The target is the GIY-YIG domain of UvrABC system protein C from Anaplasma marginale: DVAGVYKMLGANGLVLYVGKAKDLKKRLRSYYNFNQMSDRILAMVGHITELDVIVTQSEAEALLLEAQLIKTLKPKYNI

The starting binder is an antibody Fv: VH: EVQLVESGAEVKKPGSSVKVSCKASGYTSRHYVDHWVRQAPGQGLEWMGGIVPFLDKAYYAQKFQGRVTITADESTSTAYMELSSLRSEDTAVYYCARSKFLQPTAMDVWGQGTTVTVSS VL: QSALTQPASVSGSLGQSVTISCTGTSSEVKRIPFVSWYQQHPGKAPNLMIYETDRASGVSNRFSGSKSGNTASLTISGLQAEDEADYYCSSPSSSSPSVFGGGTKLTVL

This is the structural model for those sequences.
């Protein structure tokens, strides 16, 4: 039960999506539930080549880091 | 790049179990899946299951649920597939294969296959 | 879980083109996601040829992948004798991160 942020990377390390979880392993273990994904997320997944995971000390820290990364990187698939 | 080397061929009696190993060498992303795919003589490819070591999570095809156990030992870079209650229709070549976690259908590295023969 | 339907066999003459289809059969799937294509020669392990529309490393540009709705296609142009093999598509299902189609035997005439 480890909180953190994950970045989904496309070609040449481009960050396509930033997500947050209070339990990173639980969130990632559910990744293959493709029939529950929106069309937007399915399109994104087709471009992803790598995963980068950042463990934080708390959910609050994960929330702040996620917000900062989204603001800074403006990933294509975050809104 | 990564190479996968499987354990040797096995001849088994019905009702027994078999455990096939798959040792990886070379560099790979730590976010990978080790898959097990079998192929009976003259038949197509059949996905049995896979393990995602960094998540400590195995996934199984429903057909094999309850008979197959897939494990991994990251310290030795080795994955294992154990199939129990063997029947003659389990006679097949058993492949291990590796993909990136986020591209599970893109198995770009394959072992050479392990022939398991189940005969009475 | 959804099944992937491939023709059992296709054939083509040297130098021609052939197309192998892969169709999802689940009523819930409106497009076939994350399709891969594999080539397998007798006695050998499968070899990844294409993920979606991207060729795997070392794969000739004679091989191309495309998708339209619930159907993916592998096209092999300029057929050569060594293209004679079995071809499999793969895609996720509702319960498995990967399932294979039944396979297509390509005969080069």
């Amino acid at each position: 039960d480890v909180a953190g942020v994950y970045k989904m990377l496309g070609a040449n390390g481009l960050v396509l999506y930033v997500g947050k979880a209070k339990d990173l392993k639980k969130r990632l273990r559910s990744y293959y539930n493709f029939n529950q994904m929106s069309d937007r997320i399915l399109a994104m997944v087709g471009h992803i080549t790598e995963l980068d995971v950042i463990v934080t000390q708390s959910e609050a820290e994960a929330l702040l880091l996620e917000a900062q990364l989204i603001k800074t990187l403006k990933p294509k698939y975050n809104i | 790049e990564v190479q996968l080397v499987e354990s040797g061929a096995e001849v088994k009696k019905p009702g027994s179990s078999v455990k096939v190993s798959c040792k990886a060498s070379g560099y790979t992303s730590r976010h990978y899946v080790d898959h097990w795919v079998r192929q009976a003589p003259g038949q197509g490819l059949e996905w049995m299951g896979g393990i995602v070591p960094f998540l400590d999570k195995a996934y199984y095809a429903q057909k094999f649920q309850g008979r197959v156990t897939i494990t991994a030992d990251e310290s030795t870079s080795t994955a294992y597939m154990e199939l129990s209650s063997l029947r003659s229709e389990d006679t097949a070549v058993y492949y291990c294969a590796r993909s990136k976690f986020l591209q599970p259908t893109a198995m770009d590295v394959w072992g050479q296959g392990t022939t398991v023969t189940v005969s009475s | 879980q959804s099944a992937l339907t491939q023709p059992a066999s296709v054939s083509g003459s040297l130098g021609q083109s052939v197309t192998i289809s892969c169709t999802g059969t689940s009523s819930e799937v409106k497009r076939i996601p994350f399709v891969s294509w594999y080539q397998q020669h007798p006695g050998k392990a499968p070899n990844l040829m294409i993920y979606e529309t991207d060729r795997a490393s070392g794969v000739s540009n004679r091989f191309s992948g495309s998708k339209s709705g619930n159907t993916a296609s592998l096209t092999i142009s300029g057929l050569q004798a060594e293209d004679e093999a079995d071809y499999y598509c793969s895609s996720p299902s509702s319960s498995s991160p990967s399932v294979f189609g039944g396979g297509t035997k390509l005969t080069v005439l």

The site spans a helical face of the target and a neighboring strand. Target Leu28, Tyr32 and Leu51 offer a largely nonpolar center, flanked by the charges of Lys25, Arg29 and Glu50, while target Phe34, Leu42 and Val45 form a second hydrophobic patch. Binder residues always carry VH or VL, and all others belong to the target. Numbering is sequential along each chain.

Structures and outcomes alike are computed, so every statement about binding is a prediction from a modeled interface, with no measurement behind it. Each trial is built on and compared with the parent, the best design up to that point.

Trial 1 makes VH Lys57Asp/Phe101Ile, and predicted binding is weaker. VH Asp57 forms a salt bridge with target Arg29, which the lysine only rested against. In CDR-H3, VH Ile101 keeps the backbone hydrogen bond to target Tyr32 and the contact with Leu51, but loses the packing that the phenyl ring made against Leu28 and Tyr32. VH Phe54 also leaves target Leu28 and Leu51. The lost nonpolar contact probably outweighs the new charge pair, though the two substitutions are not separated. The starting design remains the parent.

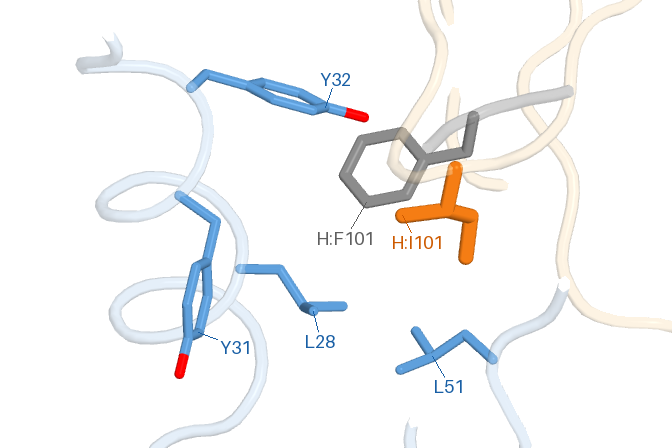
VH Phe101Ile is shown with the old side chain in gray, the new one in orange, and target Leu28, Tyr31, Tyr32 and Leu51 in blue. Dashes in these pictures mark polar contacts in a single prediction; only those that persist from model to model count as bonds in the text.

Trial 2, VL Pro92Trp, leaves predicted binding about the same. The CDR-L3 proline touches only target Phe34, whereas the indole also reaches Tyr32, Met37 and Val45. Elsewhere, VL Arg31 gains a salt bridge to target Asp39 while VH Lys100 loses its own to Glu50, and VL Phe34 parts from target Phe34. Gains and losses may cancel, and the substitution is not kept.

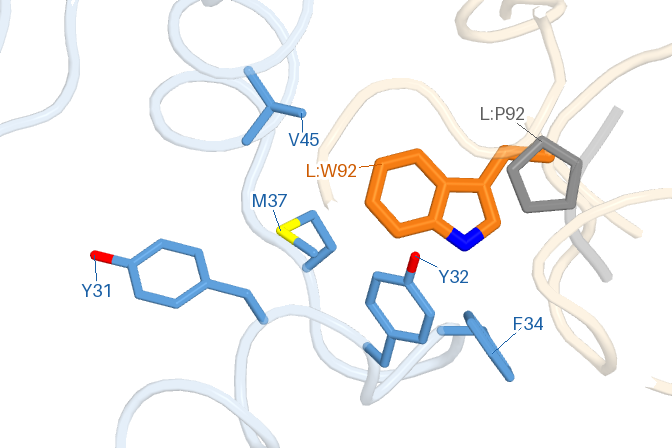
VL Pro92Trp appears beside target Tyr31, Tyr32, Phe34, Met37 and Val45.

In trial 3, VH Leu55Tyr/Lys57Glu/Leu102Tyr is strongly disfavored by the calculation. VH Leu55 in CDR-H2 lies across target Lys25, Leu28 and Arg29, but tyrosine there engages only Lys25, and neighboring VH Phe54 loses Leu28 and Leu51. VH Glu57 pairs with target Arg29. VH Tyr102 extends the leucine's contacts to target Tyr32, Phe34 and Val45 and hydrogen-bonds to the Leu28 backbone. The bulkier rings may unseat CDR-H2 despite these additions, but no single substitution can be blamed. All three are dropped.

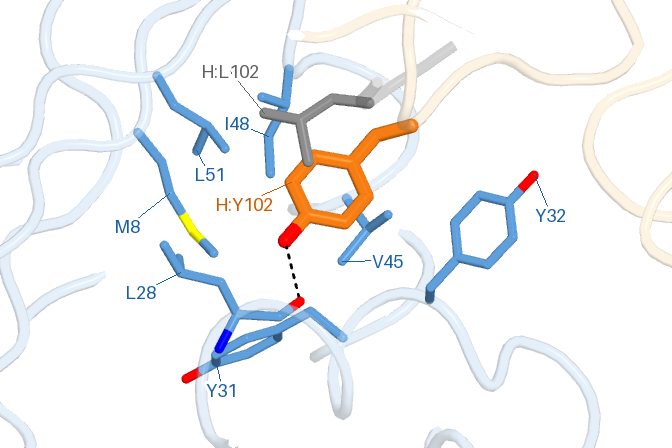
VH Leu102Tyr is drawn among target Met8, Leu28, Tyr31, Tyr32, Val45, Ile48 and Leu51.

Trial 4 introduces VH Lys100Tyr, which is level with the parent by the score. This CDR-H3 position gives up its salt bridge to target Glu50. The ring instead lies along Ile48, Thr49 and Glu50, with hydrogen bonds to the backbone of Glu50 and Leu51, while VH His31 loses its bond to the Leu51 backbone. This looks like an even exchange of polar interactions along the strand, and the lysine stays.

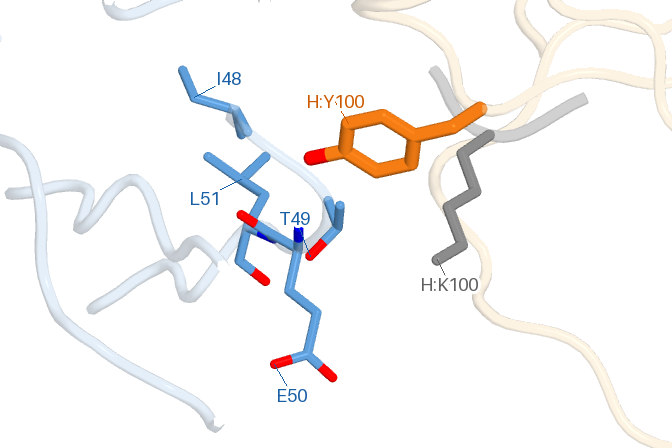
VH Lys100Tyr is shown with target Ile48, Thr49, Glu50 and Leu51.

Trial 5 combines VL Phe34Tyr/Pro97Tyr, with no appreciable change in silico. VL Tyr34 in CDR-L1 preserves the ring's contacts with target Phe34, Leu42, Val45 and Gly46 and adds hydrogen bonds to the backbone of Leu42 and Gly46. VL Tyr97 keeps the proline's contact with target Tyr32, bonds to its backbone and reaches Phe34. A hydroxyl must shed water to form such bonds, which may explain the lack of net benefit. The parent is unchanged.

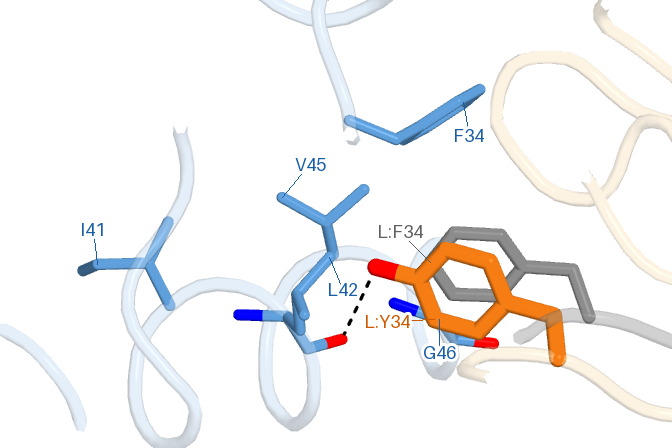
VL Phe34Tyr faces target Phe34, Ile41, Leu42, Val45 and Gly46.

Trial 6 is VH Phe101Trp, and it outperforms the parent in silico. Tryptophan retains the contacts with target Leu28, Tyr32 and Leu51, along with the backbone hydrogen bond to Tyr32, and extends to Met8. Nearby, VH Leu102 picks up target Tyr32 and VH Pro104 picks up Phe34, although the salt bridge from VH Lys100 to Glu50 is lost. The larger aromatic surface plausibly fills the nonpolar space between helix and strands more completely. This design becomes the parent.

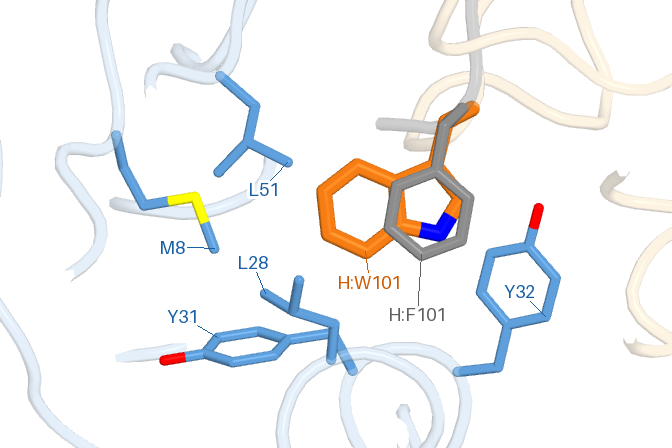
VH Phe101Trp is seen with target Met8, Leu28, Tyr31, Tyr32 and Leu51.

Trial 7 pairs VH Trp101Phe with VL Ser94Ile, and the calculation has no clear preference. Restoring phenylalanine removes the contact with target Met8 but keeps Leu28, Tyr32 and Leu51. VL Ile94 settles against target Asn35, which serine only grazed, and VH Asp56 gains a salt bridge to Lys25. These gains may compensate for the smaller ring. Neither substitution is taken forward from this trial.

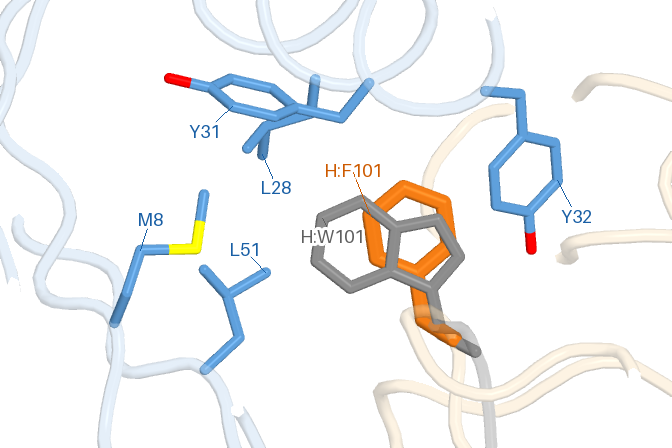
VH Trp101Phe is drawn alongside target Met8, Leu28, Tyr31, Tyr32 and Leu51.

Trial 8, VH Val33Phe/Lys57Glu/Trp101Phe, is inferior by the score. VH Phe33 in CDR-H1 makes fuller contact with target Tyr32 than valine did, and VH Glu57 adds a salt bridge to Arg29. However, the side chain of VH Phe101 now meets only Leu51, and both VH Pro104 and VL Pro97 lose target Tyr32. One reading is that the added ring competes with the residues already surrounding that tyrosine. The parent stands.

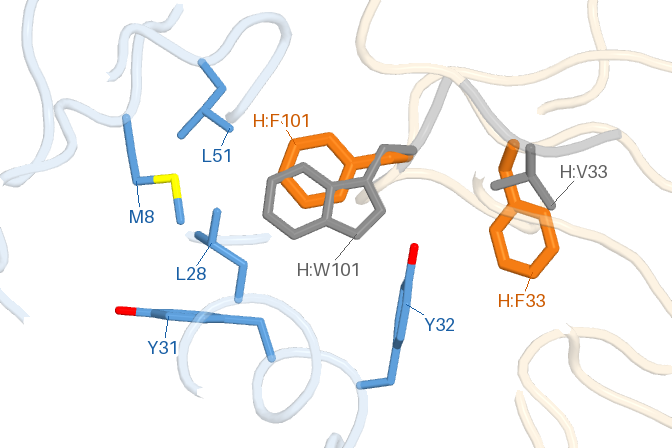
VH Trp101Phe and VH Val33Phe appear with target Met8, Leu28, Tyr31, Tyr32 and Leu51.

With VL Pro33Leu/Ser94Ile in trial 9, predicted binding is slightly stronger. VL Pro33 has no persistent contact with the target, whereas leucine reaches Leu42 on the second hydrophobic patch. VL Ile94 only skims target Asn35 here, as serine did. The new leucine-to-leucine contact is a reasonable explanation, but neither substitution is tested alone. Both pass into the new parent.

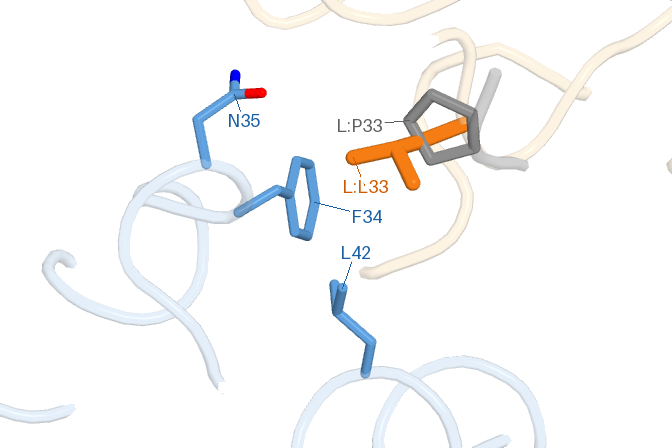
VL Pro33Leu is shown near target Phe34, Asn35 and Leu42.

Trial 10 makes VL Ser93Gly, which performs much like the parent in silico. Either residue has only marginal contact with target Asn35. VH Leu102 gains target Val45 and VL Leu33 gains Phe34, while VL Arg31 loses a salt bridge to Asp39. The serine side chain appears to contribute little, and the parent is retained.

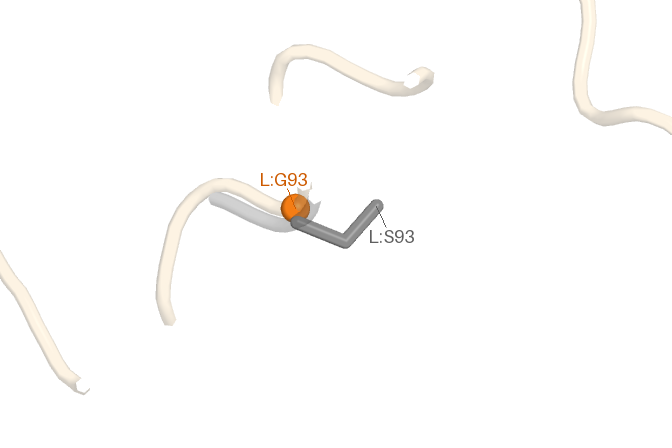
VL Ser93Gly is shown with no target residue near enough to be drawn.

In trial 11, VH Pro104Val is neutral by the score. Valine occupies the same CDR-H3 position against target Tyr32 and Phe34. Around it, VH Val52 gains contact with Tyr32 as VL Pro97 loses it. Either small nonpolar side chain seems adequate beside these rings, and the substitution is not adopted here.

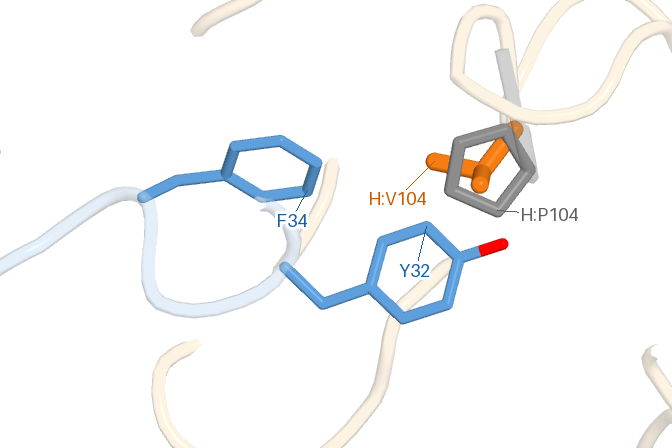
VH Pro104Val sits beside target Tyr32 and Phe34.

Trial 12 tests VH His31Tyr, and predicted binding hardly moves. The CDR-H1 histidine hydrogen-bonds to target Glu50 and leans on Leu51, and tyrosine keeps only the latter contact. That bond may be worth little, or its loss may be offset as VH Lys100 meets target Thr49 and VH Leu102 meets Val45. Histidine remains.

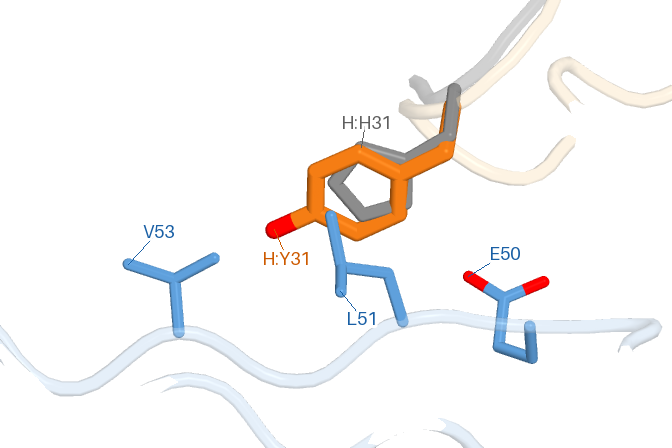
VH His31Tyr is drawn with target Glu50, Leu51 and Val53.

Trial 13 joins VH Leu102Phe to VL Ile94Pro/Ser98Asn, and the design underperforms in silico. VH Leu102 lies against target Tyr31, Tyr32 and Ile48. Phenylalanine keeps Ile48 but trades the tyrosines for Met8, Thr49, Glu50 and Leu51, and VH Trp101 loses Met8, which suggests that the adjacent rings compete for space. VL Pro94 makes closer contact with target Asn35, and VL position 98 has no lasting contact either way. Effects of the VL substitutions on loop shape cannot be excluded. The set is discarded.

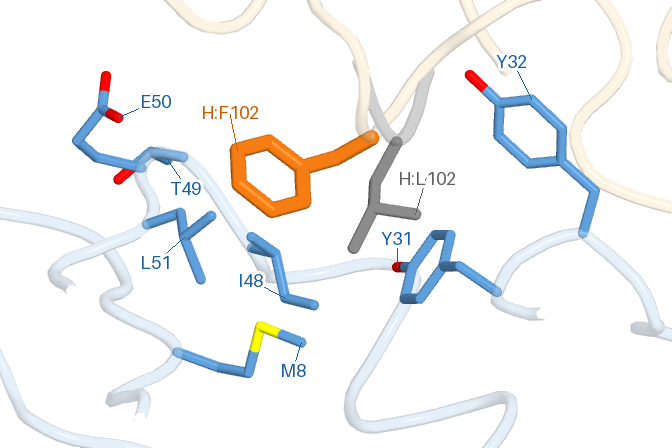
VH Leu102Phe appears among target Met8, Tyr31, Tyr32, Ile48, Thr49, Glu50 and Leu51.

Trial 14, VH Val52Ile/Pro104Val, is neither favored nor disfavored by the calculation. The extra carbon of VH Ile52 turns a glancing contact with target Tyr32 into a steady one, and VH Val104 again matches the proline's contacts with Tyr32 and Phe34. Target Tyr32 may already be covered well enough that more packing adds little. The parent carries on.

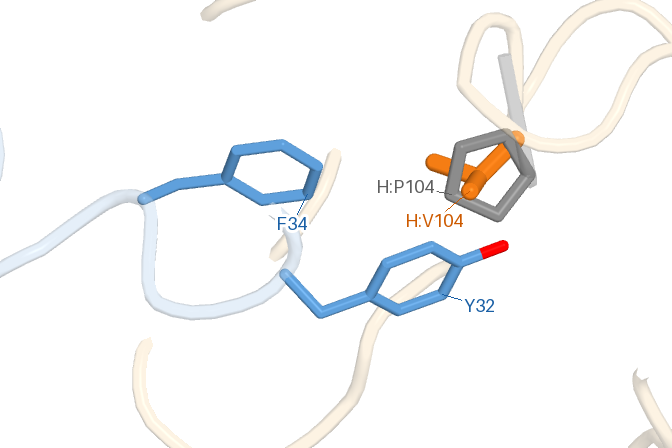
VH Pro104Val is viewed against target Tyr32 and Phe34.

Trial 15 makes VH His31Tyr/Val52Ile/Trp101Phe and roughly ties with the parent by the score. VH Tyr31 exchanges the hydrogen bond to target Glu50 for contact with Val53, and VH Ile52 closes on Tyr32. VH Phe101 gives up target Met8 and Tyr31 but holds Leu28, Tyr32 and Leu51. Meanwhile, VH Phe54 regains Leu28 and VH Lys100 regains its salt bridge to Glu50. As in trial 7, phenylalanine seems serviceable when its central contacts survive and others are added. Nothing is carried forward.

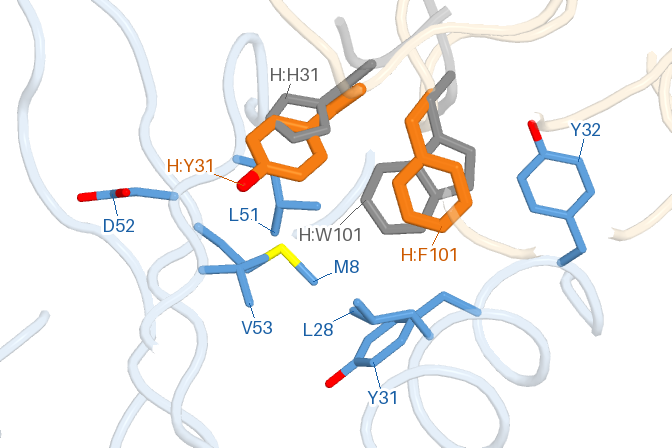
VH Trp101Phe and VH His31Tyr are shown with target Met8, Leu28, Tyr31, Tyr32, Leu51, Asp52 and Val53.

Trial 16 combines VH Gln103Arg/Pro104Val with VL Ser93Gly, and the calculation slightly favors it. VH Gln103 only brushes target Ile48, whereas the longer arginine lies against Thr49 without forming a salt bridge. VH Val104 and VL Gly93 keep the contacts of the residues they replace, and VH His31 shifts its hydrogen bond from target Glu50 to the Leu51 backbone. The valine and glycine are each neutral alone, so the small gain probably comes from the arginine or from the combination. All three enter the parent.

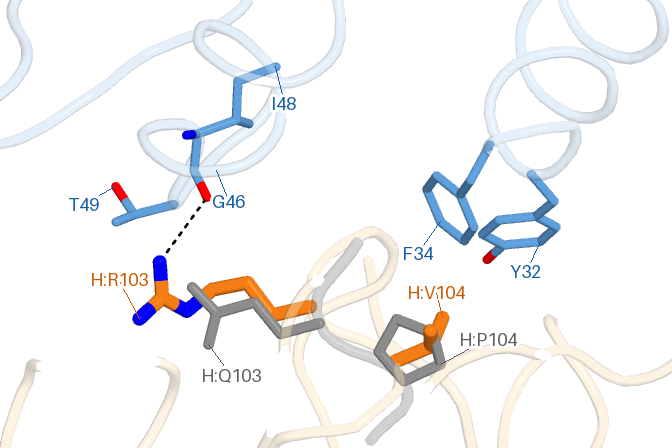
VH Pro104Val and VH Gln103Arg appear beside target Tyr32, Phe34, Gly46, Ile48 and Thr49.

In trial 17, VH Val33Ser with VL Phe34Asp/Tyr51Val makes predicted binding far weaker. VL Phe34 covers target Phe34, Leu42, Val45 and Gly46, while aspartate scarcely reaches the last two. Framework residue VL Val51 loses the tyrosine's faint contact with Gly46. VH Ser33 gains a hydrogen bond to target Tyr32, but VH Trp101 loses its backbone bond to that residue. Replacing a ring with a short, charged group beside a hydrophobic patch is the likeliest cost, though it is not isolated. The parent is kept.

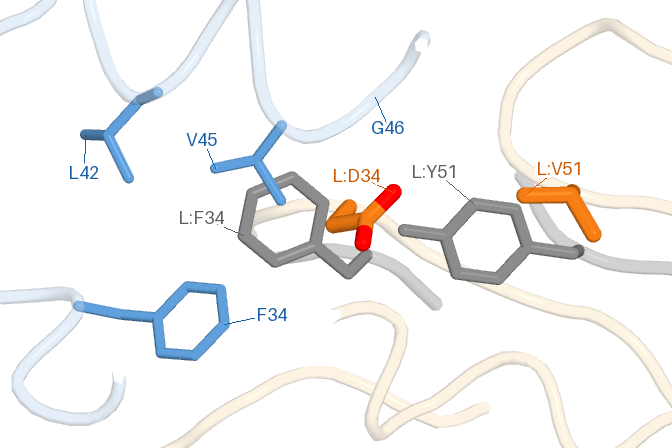
VL Phe34Asp and VL Tyr51Val are drawn with target Phe34, Leu42, Val45 and Gly46.

Trial 18, VH Leu55Trp/Asp56Glu/Leu102Met, is far inferior by the score. VH Trp55 keeps the leucine's contacts and adds target Leu51, while VH Phe54 loses its contact with Leu51 and VH His31 loses its bond to that backbone. VH Glu56 preserves the salt bridge to target Lys25, and VH Met102 retains all the leucine's partners except Phe34. The indole may crowd its neighbors, but these modest contact changes do not fully explain so large a drop. The substitutions are rejected.

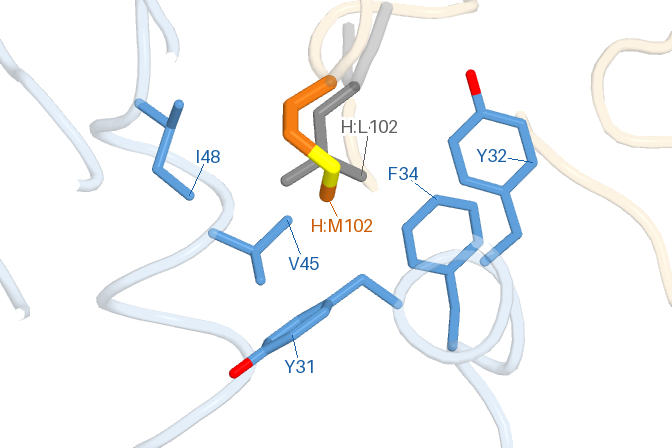
VH Leu102Met is shown among target Tyr31, Tyr32, Phe34, Val45 and Ile48.

The best design overall comes from trial 16 and carries VH Phe101Trp/Gln103Arg/Pro104Val and VL Pro33Leu/Ser93Gly/Ser94Ile. Its predicted binding is far stronger than that of the starting Fv, and its interface is modeled with confidence.

Its sequence is: VH: EVQLVESGAEVKKPGSSVKVSCKASGYTSRHYVDHWVRQAPGQGLEWMGGIVPFLDKAYYAQKFQGRVTITADESTSTAYMELSSLRSEDTAVYYCARSKWLRVTAMDVWGQGTTVTVSS VL: QSALTQPASVSGSLGQSVTISCTGTSSEVKRILFVSWYQQHPGKAPNLMIYETDRASGVSNRFSGSKSGNTASLTISGLQAEDEADYYCSSPGISSPSVFGGGTKLTVL

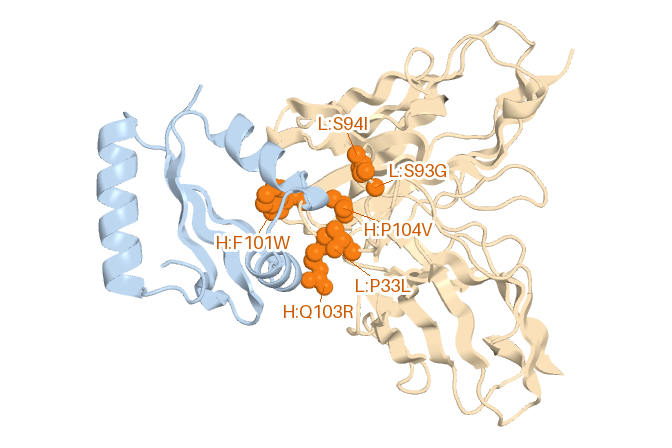
The whole final complex is shown with the target in pale blue, the binder in pale orange, and side chains that differ from the start as orange spheres.

Against this target, the predictions favor an aromatic residue at VH 101 that spans target Leu28, Tyr32 and Leu51. Tryptophan, which also reaches Met8, is preferred in the direct comparison, though phenylalanine keeps pace in some combinations. The second hydrophobic patch appears to want a ring at VL 34, either phenylalanine or tyrosine. Leucine at VL 33 against target Leu42 and arginine at VH 103 against Thr49 each accompany a slight gain, and VH 104 accepts proline or valine.

The predictions also favor keeping leucine at VH 55, across target Lys25, Leu28 and Arg29, and at VH 102, against Tyr31, Tyr32 and Ile48. Every design replacing either fares worse, although always with other substitutions present. Extra hydrogen bonds bring no dependable benefit, and an acid at VH 57 appears only in disfavored designs despite pairing with target Arg29. The changes to avoid, by these calculations, are those that strip aromatic contact from the center, put charge against the hydrophobic patch, or add bulk that displaces neighbors already well seated.